The target is an ArsR family helix-turn-helix transcriptional regulator from Geotalea.

Target sequence: MTVEEQALLIRILGHPVRLRIVTELGDRCVCVKEMWQHLCLPQAVVSQHLKVLKESGIVTARREGTRVCYSLQAELMAELVTVLSPRKVPAPCASDPSGRQ

Starting nanobody, numbered sequentially along the chain: QVQLQESGGGLVQAGGSLRLSCAASGTDFRNNGMGWYRQAPGKQREWVAGIFSSGRTSYADFVKGRFTISRDNAKNTVFLQMNSLKPEDTAVYYCNRLLQGLDGEEDPWGKGTQVTVSS

Backbone model:
Amino acid sequence: MTVEEQALLIRILGHPVRLRIVTELGDRCVCVKEMWQHLCLPQAVVSQHLKVLKESGIVTARREGTRVCYSLQAELMAELVTVLSPRKVPAPCASDPSGRQ
Amino acid sequence: QVQLQESGGGLVQAGGSLRLSCAASGTDFRNNGMGWYRQAPGKQREWVAGIFSSGRTSYADFVKGRFTISRDNAKNTVFLQMNSLKPEDTAVYYCNRLLQGLDGEEDPWGKGTQVTVSS
């Protein structure tokens, strides 16, 4: 992932409804009807946020019979966690007011 | 300042294939995720496929493995290979940065390229 992609994905996850959807999914596959019920949100609201999550690749959809179910893209989520790890903090910026590199 | 020029559309029979191209000019092409969108008459524009700066791809559900998005960063070009075309794929196809409309942001659209699939 590029820094620009990472920033975009973090911005997308920075919405309360989208964060709740991601938490609901966890490591499972959750069908959309079940998701409305567990989140106690209107279908239209959940569907709008799922479109954003799907377009960004954070979730994938799969048809199971007559139902559509969603799951997290686990590799993508693991990469974001790694990027945010404290051990990967780069050297401080050396611009003003203090020293330079 | 970013200019987008779509091409490669045309008239094709159901089951046929087309390859769309999008030439982009601008300073940040390879740092941006790019996508294909389509708009059929009387319908809202809808996302079809996306490709991120890393090369990661995503597709709308209706694609079902029929389309493949790719990019050539050296040529600032995005492609959409469309196979097994159906009449419902008839639309004007546009390219743009991904996630148009997020937080009220929307970039200018190009003229698009017409795809017409006859039965």
């Amino acid at each position: 992932m590029t820094v620009e992609e990472q920033a975009l994905l973090i911005r997308i996850l920075g919405h309360p409804v989208r964060l709740r959807i991601v938490t609901e999914l966890g490591d499972r596959c959750v069908c959309v009807k079940e998701m409305w019920q567990h989140l106690c949100l209107p279908q239209a609201v959940v569907s709008q946020h799922l479109k954003v999550l799907k377009e960004s690749g954070i979730v994938t959809a799969r048809r199971e019979g007559t139902r559509v179910c969603y799951s997290l893209q686990a590799e993508l989520m693991a990469e974001l966690v790694t990027v945010l790890s404290p051990r990967k903090v780069p050297a401080p910026c050396a611009s003003d007011p203090s020293g330079r590199q | 300042q970013v200019q987008l020029q779509e091409s490669g559309g045309g008239l094709v029979q159901a089951g046929g294939s087309l390859r769309l191209s999008c030439a982009a000019s601008g300073t940040d092409f390879r740092n941006n995720g790019m996508g294909w969108y389509r708009q059929a008459p009387g319908k809202q524009r809808e996302w079809v496929a996306g490709i991120f700066s890393s090369g990661r791809t995503s597709y709308a559900d209706f694609v079902k493995g029929r389309f493949t998005i790719s990019r050539d960063n050296a040529k600032n070009t995005v492609f959409l290979q469309m196979n097994s075309l159906k009449p419902e794929d008839t639309a004007v196809y546009y390219c743009n940065r991904l996630l148009q409309g997020l937080d009220g942001e929307e970039d200018p659209w190009g003229k698009g390229t017409q795809v017409t699939v006859s039965s």

Every structure and every change in binding described here comes from computation, not measurement.

## Design 1: F52S

Does F52S, in the nanobody's CDR2, strengthen or weaken the complex?

Prediction: It does neither.

Phe52 rests against the target's Glu5 and Ser56. Serine gives up Ser56 but hydrogen-bonds to Glu5, which may compensate. Elsewhere, polar contacts are both lost and gained. The starting design remains the baseline.

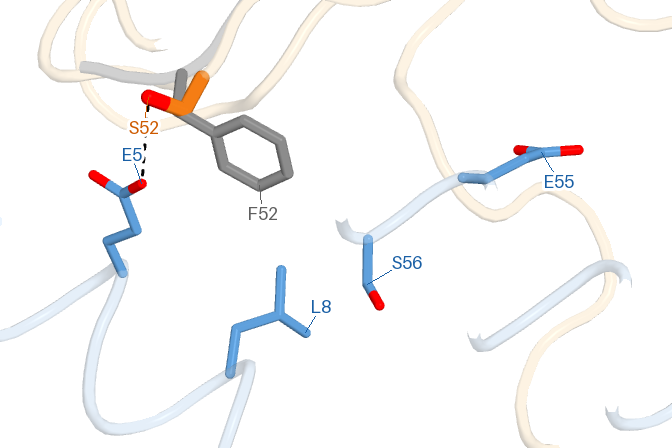
F52S near Glu5 and Ser56, with the old side chain gray, the new one orange and target residues blue. The close-ups each come from a single predicted structure, whose polar contacts are dashed; only those that persist from model to model count as bonds in the text.

## Design 2: S58I

Does the CDR2 variant S58I retain less affinity than the baseline?

Prediction: No, it retains about the same.

Ser58 hydrogen-bonds to the backbone of the target's Glu55. Isoleucine has no hydroxyl and instead lies against Glu55, Ser56 and Gly57, apparently an even trade. The swap is not kept.

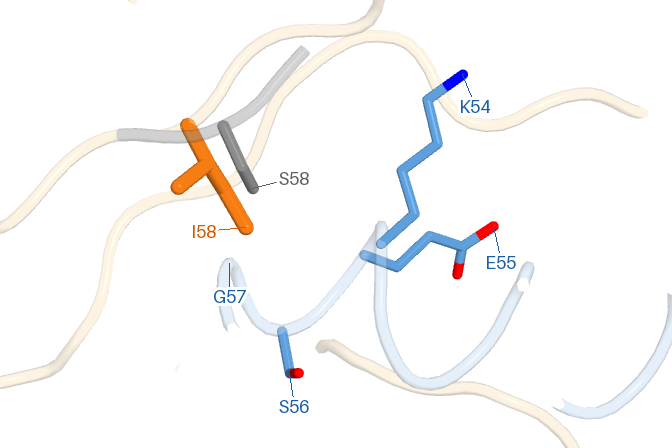
S58I beside the target's Glu55, Ser56 and Gly57.

## Design 3: L102F

Is binding stronger or weaker with L102F, in CDR3?

Prediction: Stronger.

Leu102 leans only on the target's Arg11, while phenylalanine also reaches Leu8, Ile12 and Val52. Covering this hydrophobic, helical patch with a broad ring probably outweighs the salt bridges and hydrogen bond lost elsewhere. L102F joins the baseline.

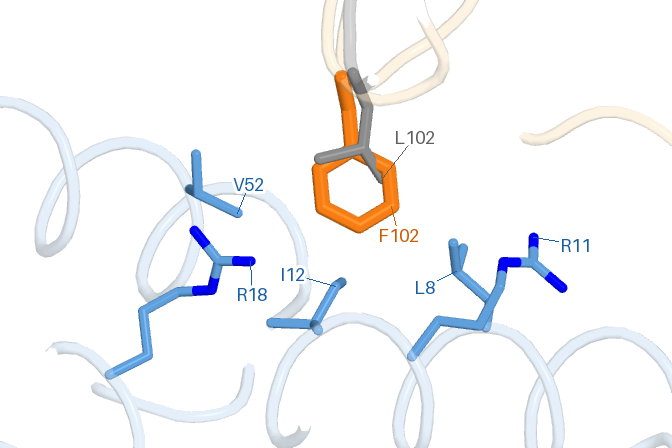
L102F with the target's Leu8, Arg11, Ile12 and Val52.

## Design 4: L99A and F102Q

Do L99A and F102Q together strengthen or weaken the complex?

Prediction: They weaken it greatly.

In CDR3, Leu99 meets the target's Leu8, Val52 and Glu55, sharing the hydrophobic patch with Phe102. The variant has no reliable modelled pose. Shrinking one residue and making the other polar plausibly strips the patch of its partners, though the effects cannot be separated. Neither swap stays.

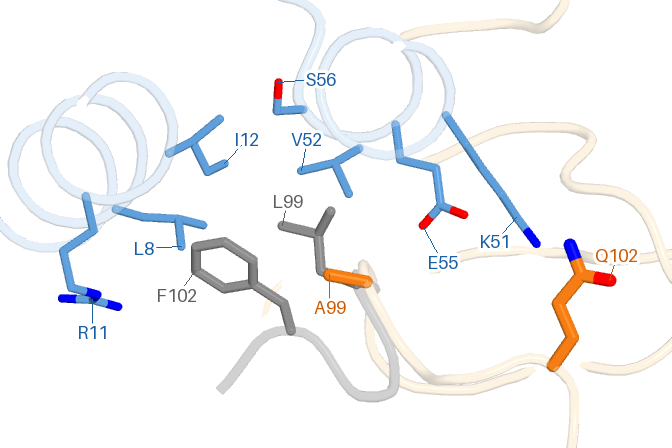
L99A and F102Q laid onto the earlier pose, near the target's Leu8, Ile12 and Val52.

## Design 5: F52V

Does the F52V variant retain less affinity than the baseline?

Prediction: Yes, far less.

Phe52 sits against the target's Glu5 and Ser56, but with valine the nanobody cannot be placed with confidence. Size alone is an unlikely explanation, since serine was tolerated on the starting design. Valine may suffer from offering neither a ring nor a hydroxyl. Phe52 stays.

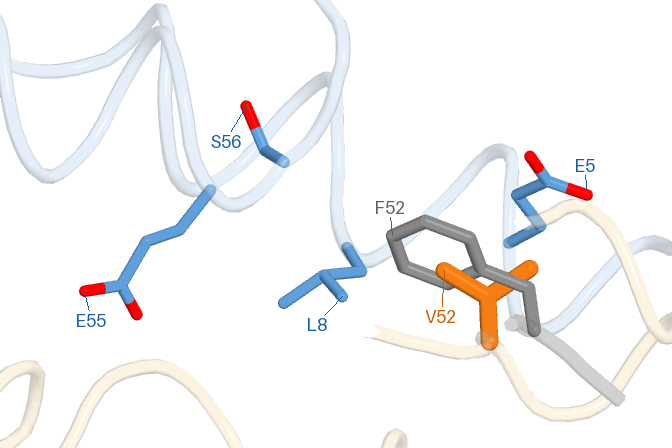
F52V near the target's Glu5 and Ser56.

## Design 6: F52L

Which word fits binding with F52L: stronger or weaker?

Prediction: Much weaker.

Leucine keeps phenylalanine's contact with the target's Glu5 but misses Ser56, and the nanobody's Arg56 loses its hydrogen bond to that serine's backbone. A branched aliphatic chain seems a poor substitute for a flat ring here. The baseline stands.

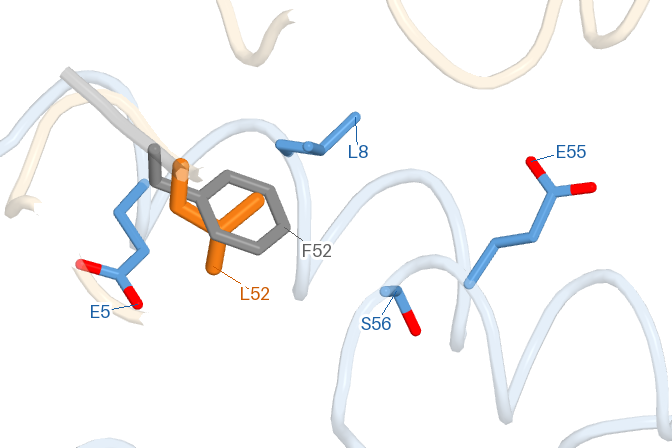
F52L beside the target's Glu5 and Ser56.

## Design 7: G33P

Does G33P, in CDR1, strengthen or weaken the complex?

Prediction: It strengthens it.

Gly33 has no stable contact, and proline only grazes the target's Leu8, so contacts hardly explain the gain. Proline restricts the backbone and may hold the loop in a useful shape. G33P is carried forward alongside L102F.

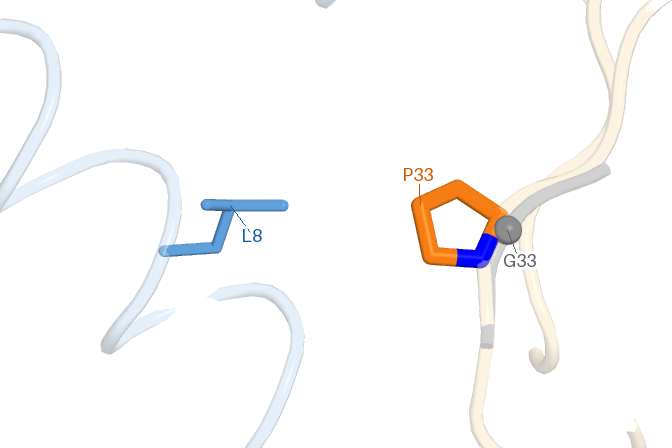
G33P next to the target's Leu8.

## Design 8: S54K

Does the CDR2 variant S54K retain less affinity than the baseline?

Prediction: Yes, it retains less.

Ser54 hydrogen-bonds to the target's Glu5. Lysine, despite its positive charge, does not pair with that glutamate and merely brushes Met1. The nanobody's Arg56 also loses its salt bridge to Glu5, so poorer engagement of that residue is a likely cost. The swap is set aside.

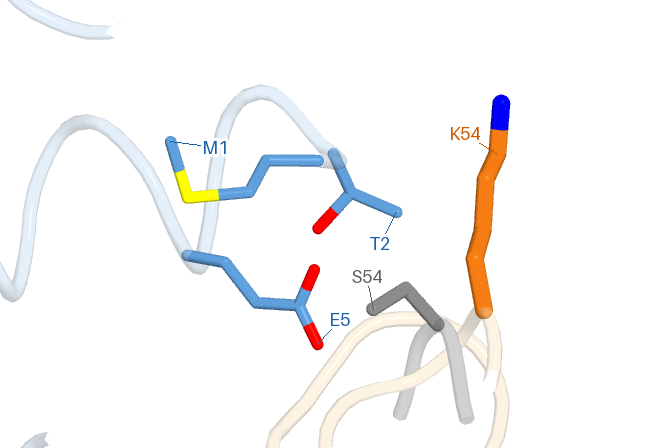
S54K near the target's Met1, Thr2 and Glu5.

## Design 9: L98R

Is binding stronger or weaker with L98R, in CDR3?

Prediction: Far weaker.

Leu98 only skims the target's Glu55. Arginine makes glancing contacts with Leu8, Glu55, Ser56 and Gly57, but no salt bridge. The nanobody shifts, and its Ser54 lets go of the target's Glu5. The long, charged chain may not fit the original arrangement. Leu98 stays.

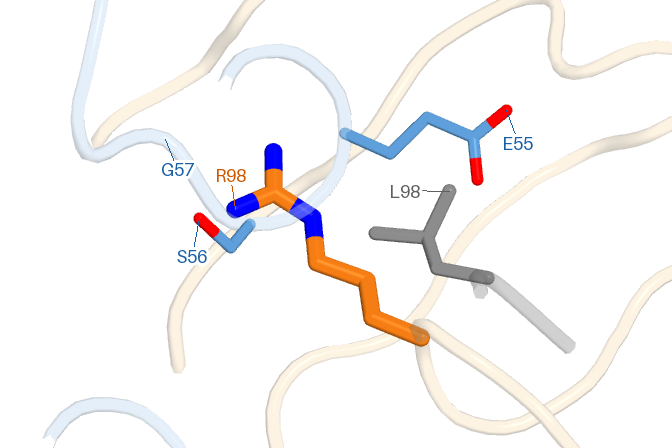
L98R beside the target's Glu55, Ser56 and Gly57.

## Design 10: R56T and L98R

Does pairing R56T with L98R strengthen or weaken the complex?

Prediction: It weakens it sharply.

In CDR2, Arg56 forms a salt bridge with the target's Glu5, hydrogen-bonds to the Ser56 backbone and touches Leu76. Threonine holds none of these. Arg98 hydrogen-bonds to the target's Glu55 backbone, but the pose moves again. L98R alone already fares badly, so the cost of R56T is unclear. Both are dropped.

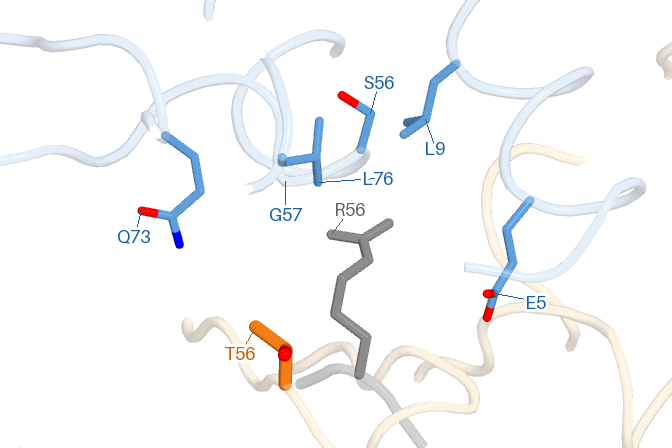
R56T with the target's Glu5, Ser56 and Leu76.

## Design 11: L98R and F102Y

Does the variant with L98R and F102Y retain less affinity than the baseline?

Prediction: Yes, much less.

Compared with Phe102, tyrosine keeps the target's Ile12 and Val52, leaves Leu8 and Arg11, and hydrogen-bonds to Arg18. Arg98 again bonds to the Glu55 backbone in a displaced pose. L98R could account for the decline, leaving tyrosine's own effect unknown. Neither swap is kept.

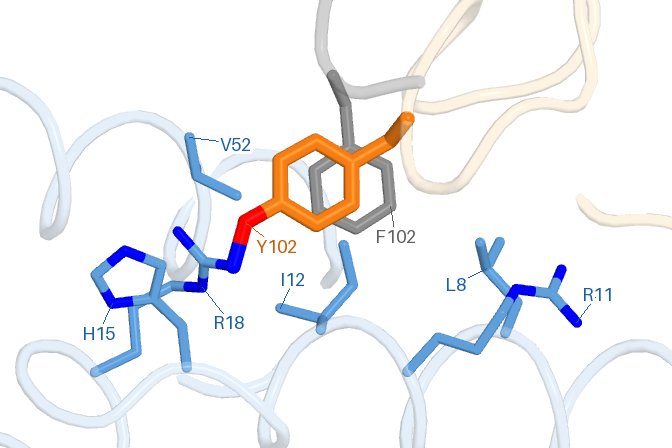
F102Y among the target's Leu8, Arg11, Ile12, Arg18 and Val52.

## Design 12: P33V

Which word fits binding with P33V: stronger or weaker?

Prediction: Much weaker.

Valine brushes the target's Leu8 just as proline does, so contacts do not explain the drop. The result fits the idea that proline helps through backbone shape, which valine cannot copy. Pro33 remains.

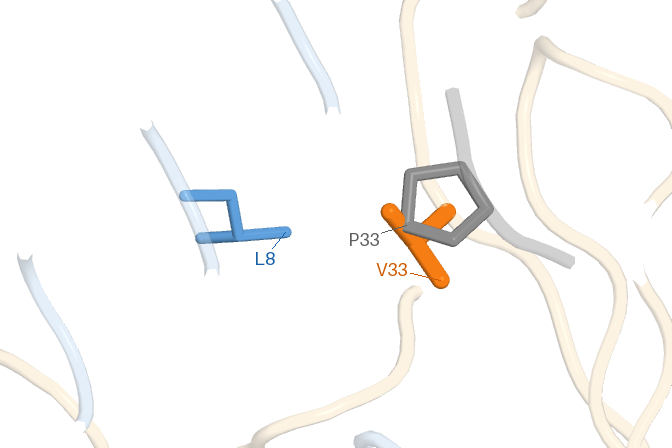
P33V next to the target's Leu8.

## Design 13: S53I and L99R

Do S53I and L99R together strengthen or weaken the complex?

Prediction: They weaken it severely.

Ser53, in CDR2, lightly touches the target's Thr2, while Leu99 sits against Leu8 and Val52. No trustworthy pose emerges for the variant. A charge on that hydrophobic patch is a plausible cause, but S53I may contribute too. The baseline is unchanged.

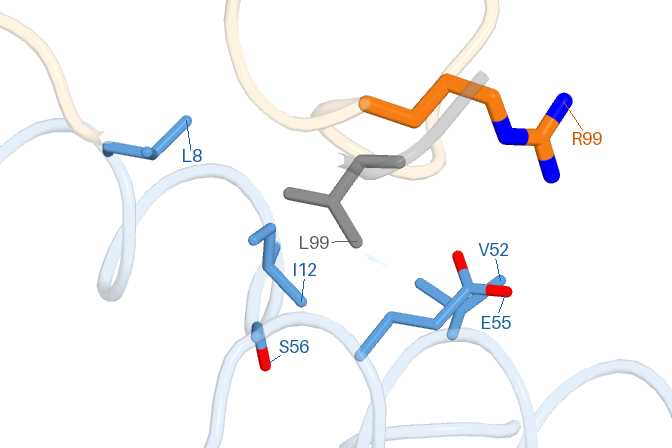
L99R near the target's Leu8, Ile12, Val52 and Glu55.

## Design 14: F52I and T57S

Does the variant with F52I and T57S, both in CDR2, retain less affinity than the baseline?

Prediction: Yes, far less.

Where Phe52 rests on the target's Glu5 and Ser56, isoleucine only grazes Met1 and Glu5. Neither threonine nor serine at 57 makes a lasting contact. The pose shifts, and the nanobody's Ser54 and Arg56 lose their bonds to Glu5. This echoes the other aliphatic swaps at 52, though T57S cannot be ruled out. Both are discarded.

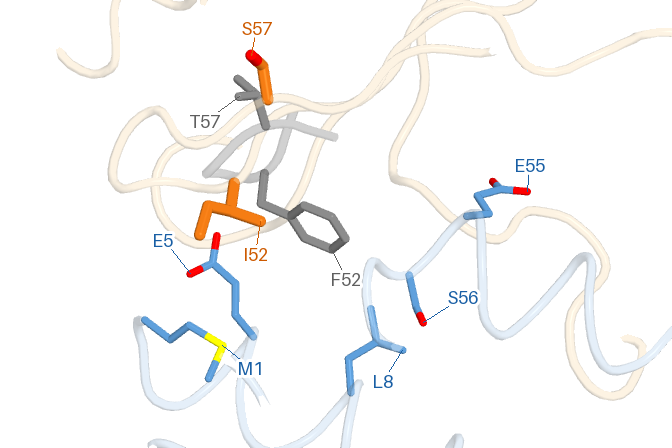
F52I and T57S with the target's Met1, Glu5 and Ser56.

## Design 15: L99V

Is binding stronger or weaker with L99V?

Prediction: Weaker.

Leu99 contacts the target's Leu8 and Val52, and its backbone hydrogen-bonds to Glu55. Valine loses these interactions, settling against Ile12, Glu55 and Ser56. Hydrophobicity alone seems insufficient without leucine's reach, and Leu99 stays.

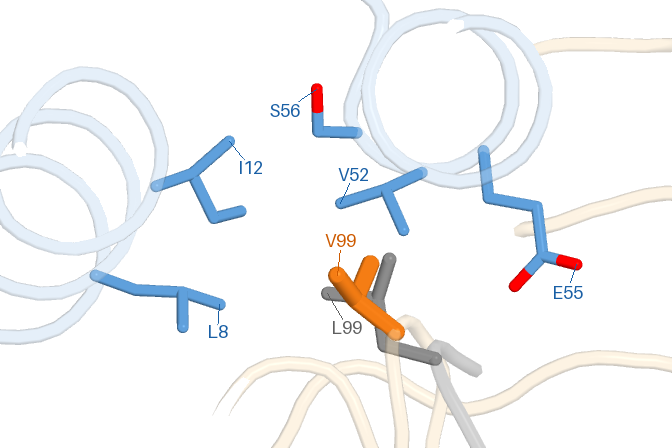
L99V among the target's Leu8, Ile12, Val52, Glu55 and Ser56.

## Design 16: S54K and S58H

Do S54K and S58H together strengthen or weaken the complex?

Prediction: They strengthen it.

Lysine again gives up Ser54's hydrogen bond to the target's Glu5, and finds no steady partner. Ser58 only skims the target's Lys54, Glu55 and Gly57, whereas histidine hydrogen-bonds to the Glu55 and Gly57 backbones and lies against Ser56 and Gly57. Because S54K alone hurts this same baseline, the gain points to histidine, whose ring can both pack and hydrogen-bond. Both swaps are kept.

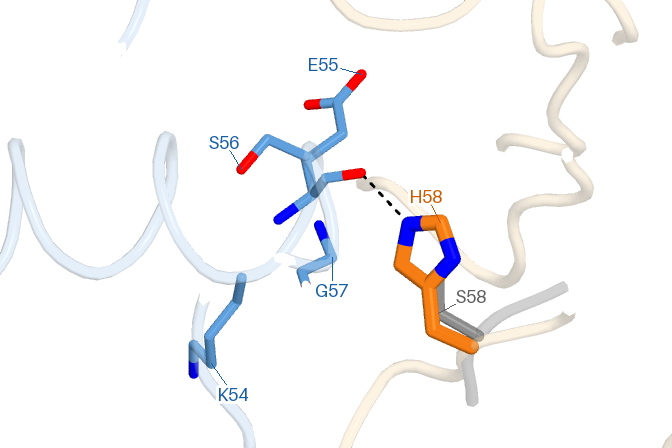
S58H beside the target's Lys54, Glu55, Ser56 and Gly57.

## What this target wants

The best design carries G33P, S54K, S58H and L102F. It has a confidently modelled interface and is predicted to bind far better than the start.

Final sequence: QVQLQESGGGLVQAGGSLRLSCAASGTDFRNNPMGWYRQAPGKQREWVAGIFSKGRTHYADFVKGRFTISRDNAKNTVFLQMNSLKPEDTAVYYCNRLLQGFDGEEDPWGKGTQVTVSS

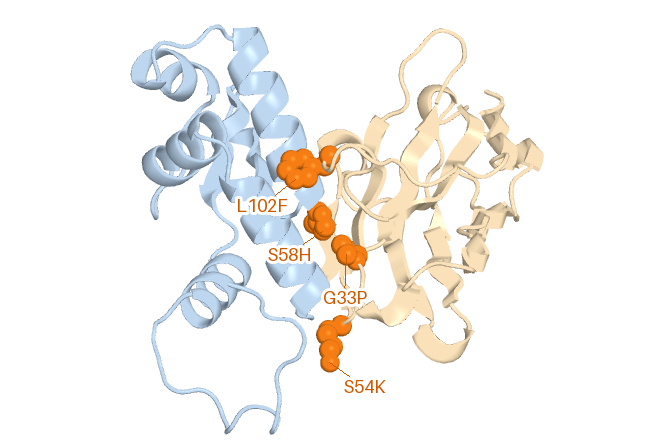
The final complex, with the target pale blue, the nanobody pale orange and side chains that differ from the start as orange spheres.

The predictions favor large hydrophobic CDR3 residues, Leu99 and Phe102, over the target's patch of Leu8, Ile12 and Val52. In CDR2 they favor phenylalanine at 52, near the target's Glu5, and histidine at 58, where it can bond to exposed target backbone. In CDR1 they favor proline at 33, perhaps for its rigidity.

Polar contacts surround this core in the final model. The nanobody's Tyr37 hydrogen-bonds to the target's Glu55, and its Ser53 to Glu5. Salt bridges join its Arg56 to Glu75 and Glu79, its Asp61 to Lys54, and its Asp103 to Arg11. None of these nanobody positions was varied alone.

The predictions argue against branched aliphatic residues at 52, valine at 33, arginine at 98 and shortening Leu99. Lysine at 54 is unfavorable by itself, so its presence in the best design is no reason to copy it.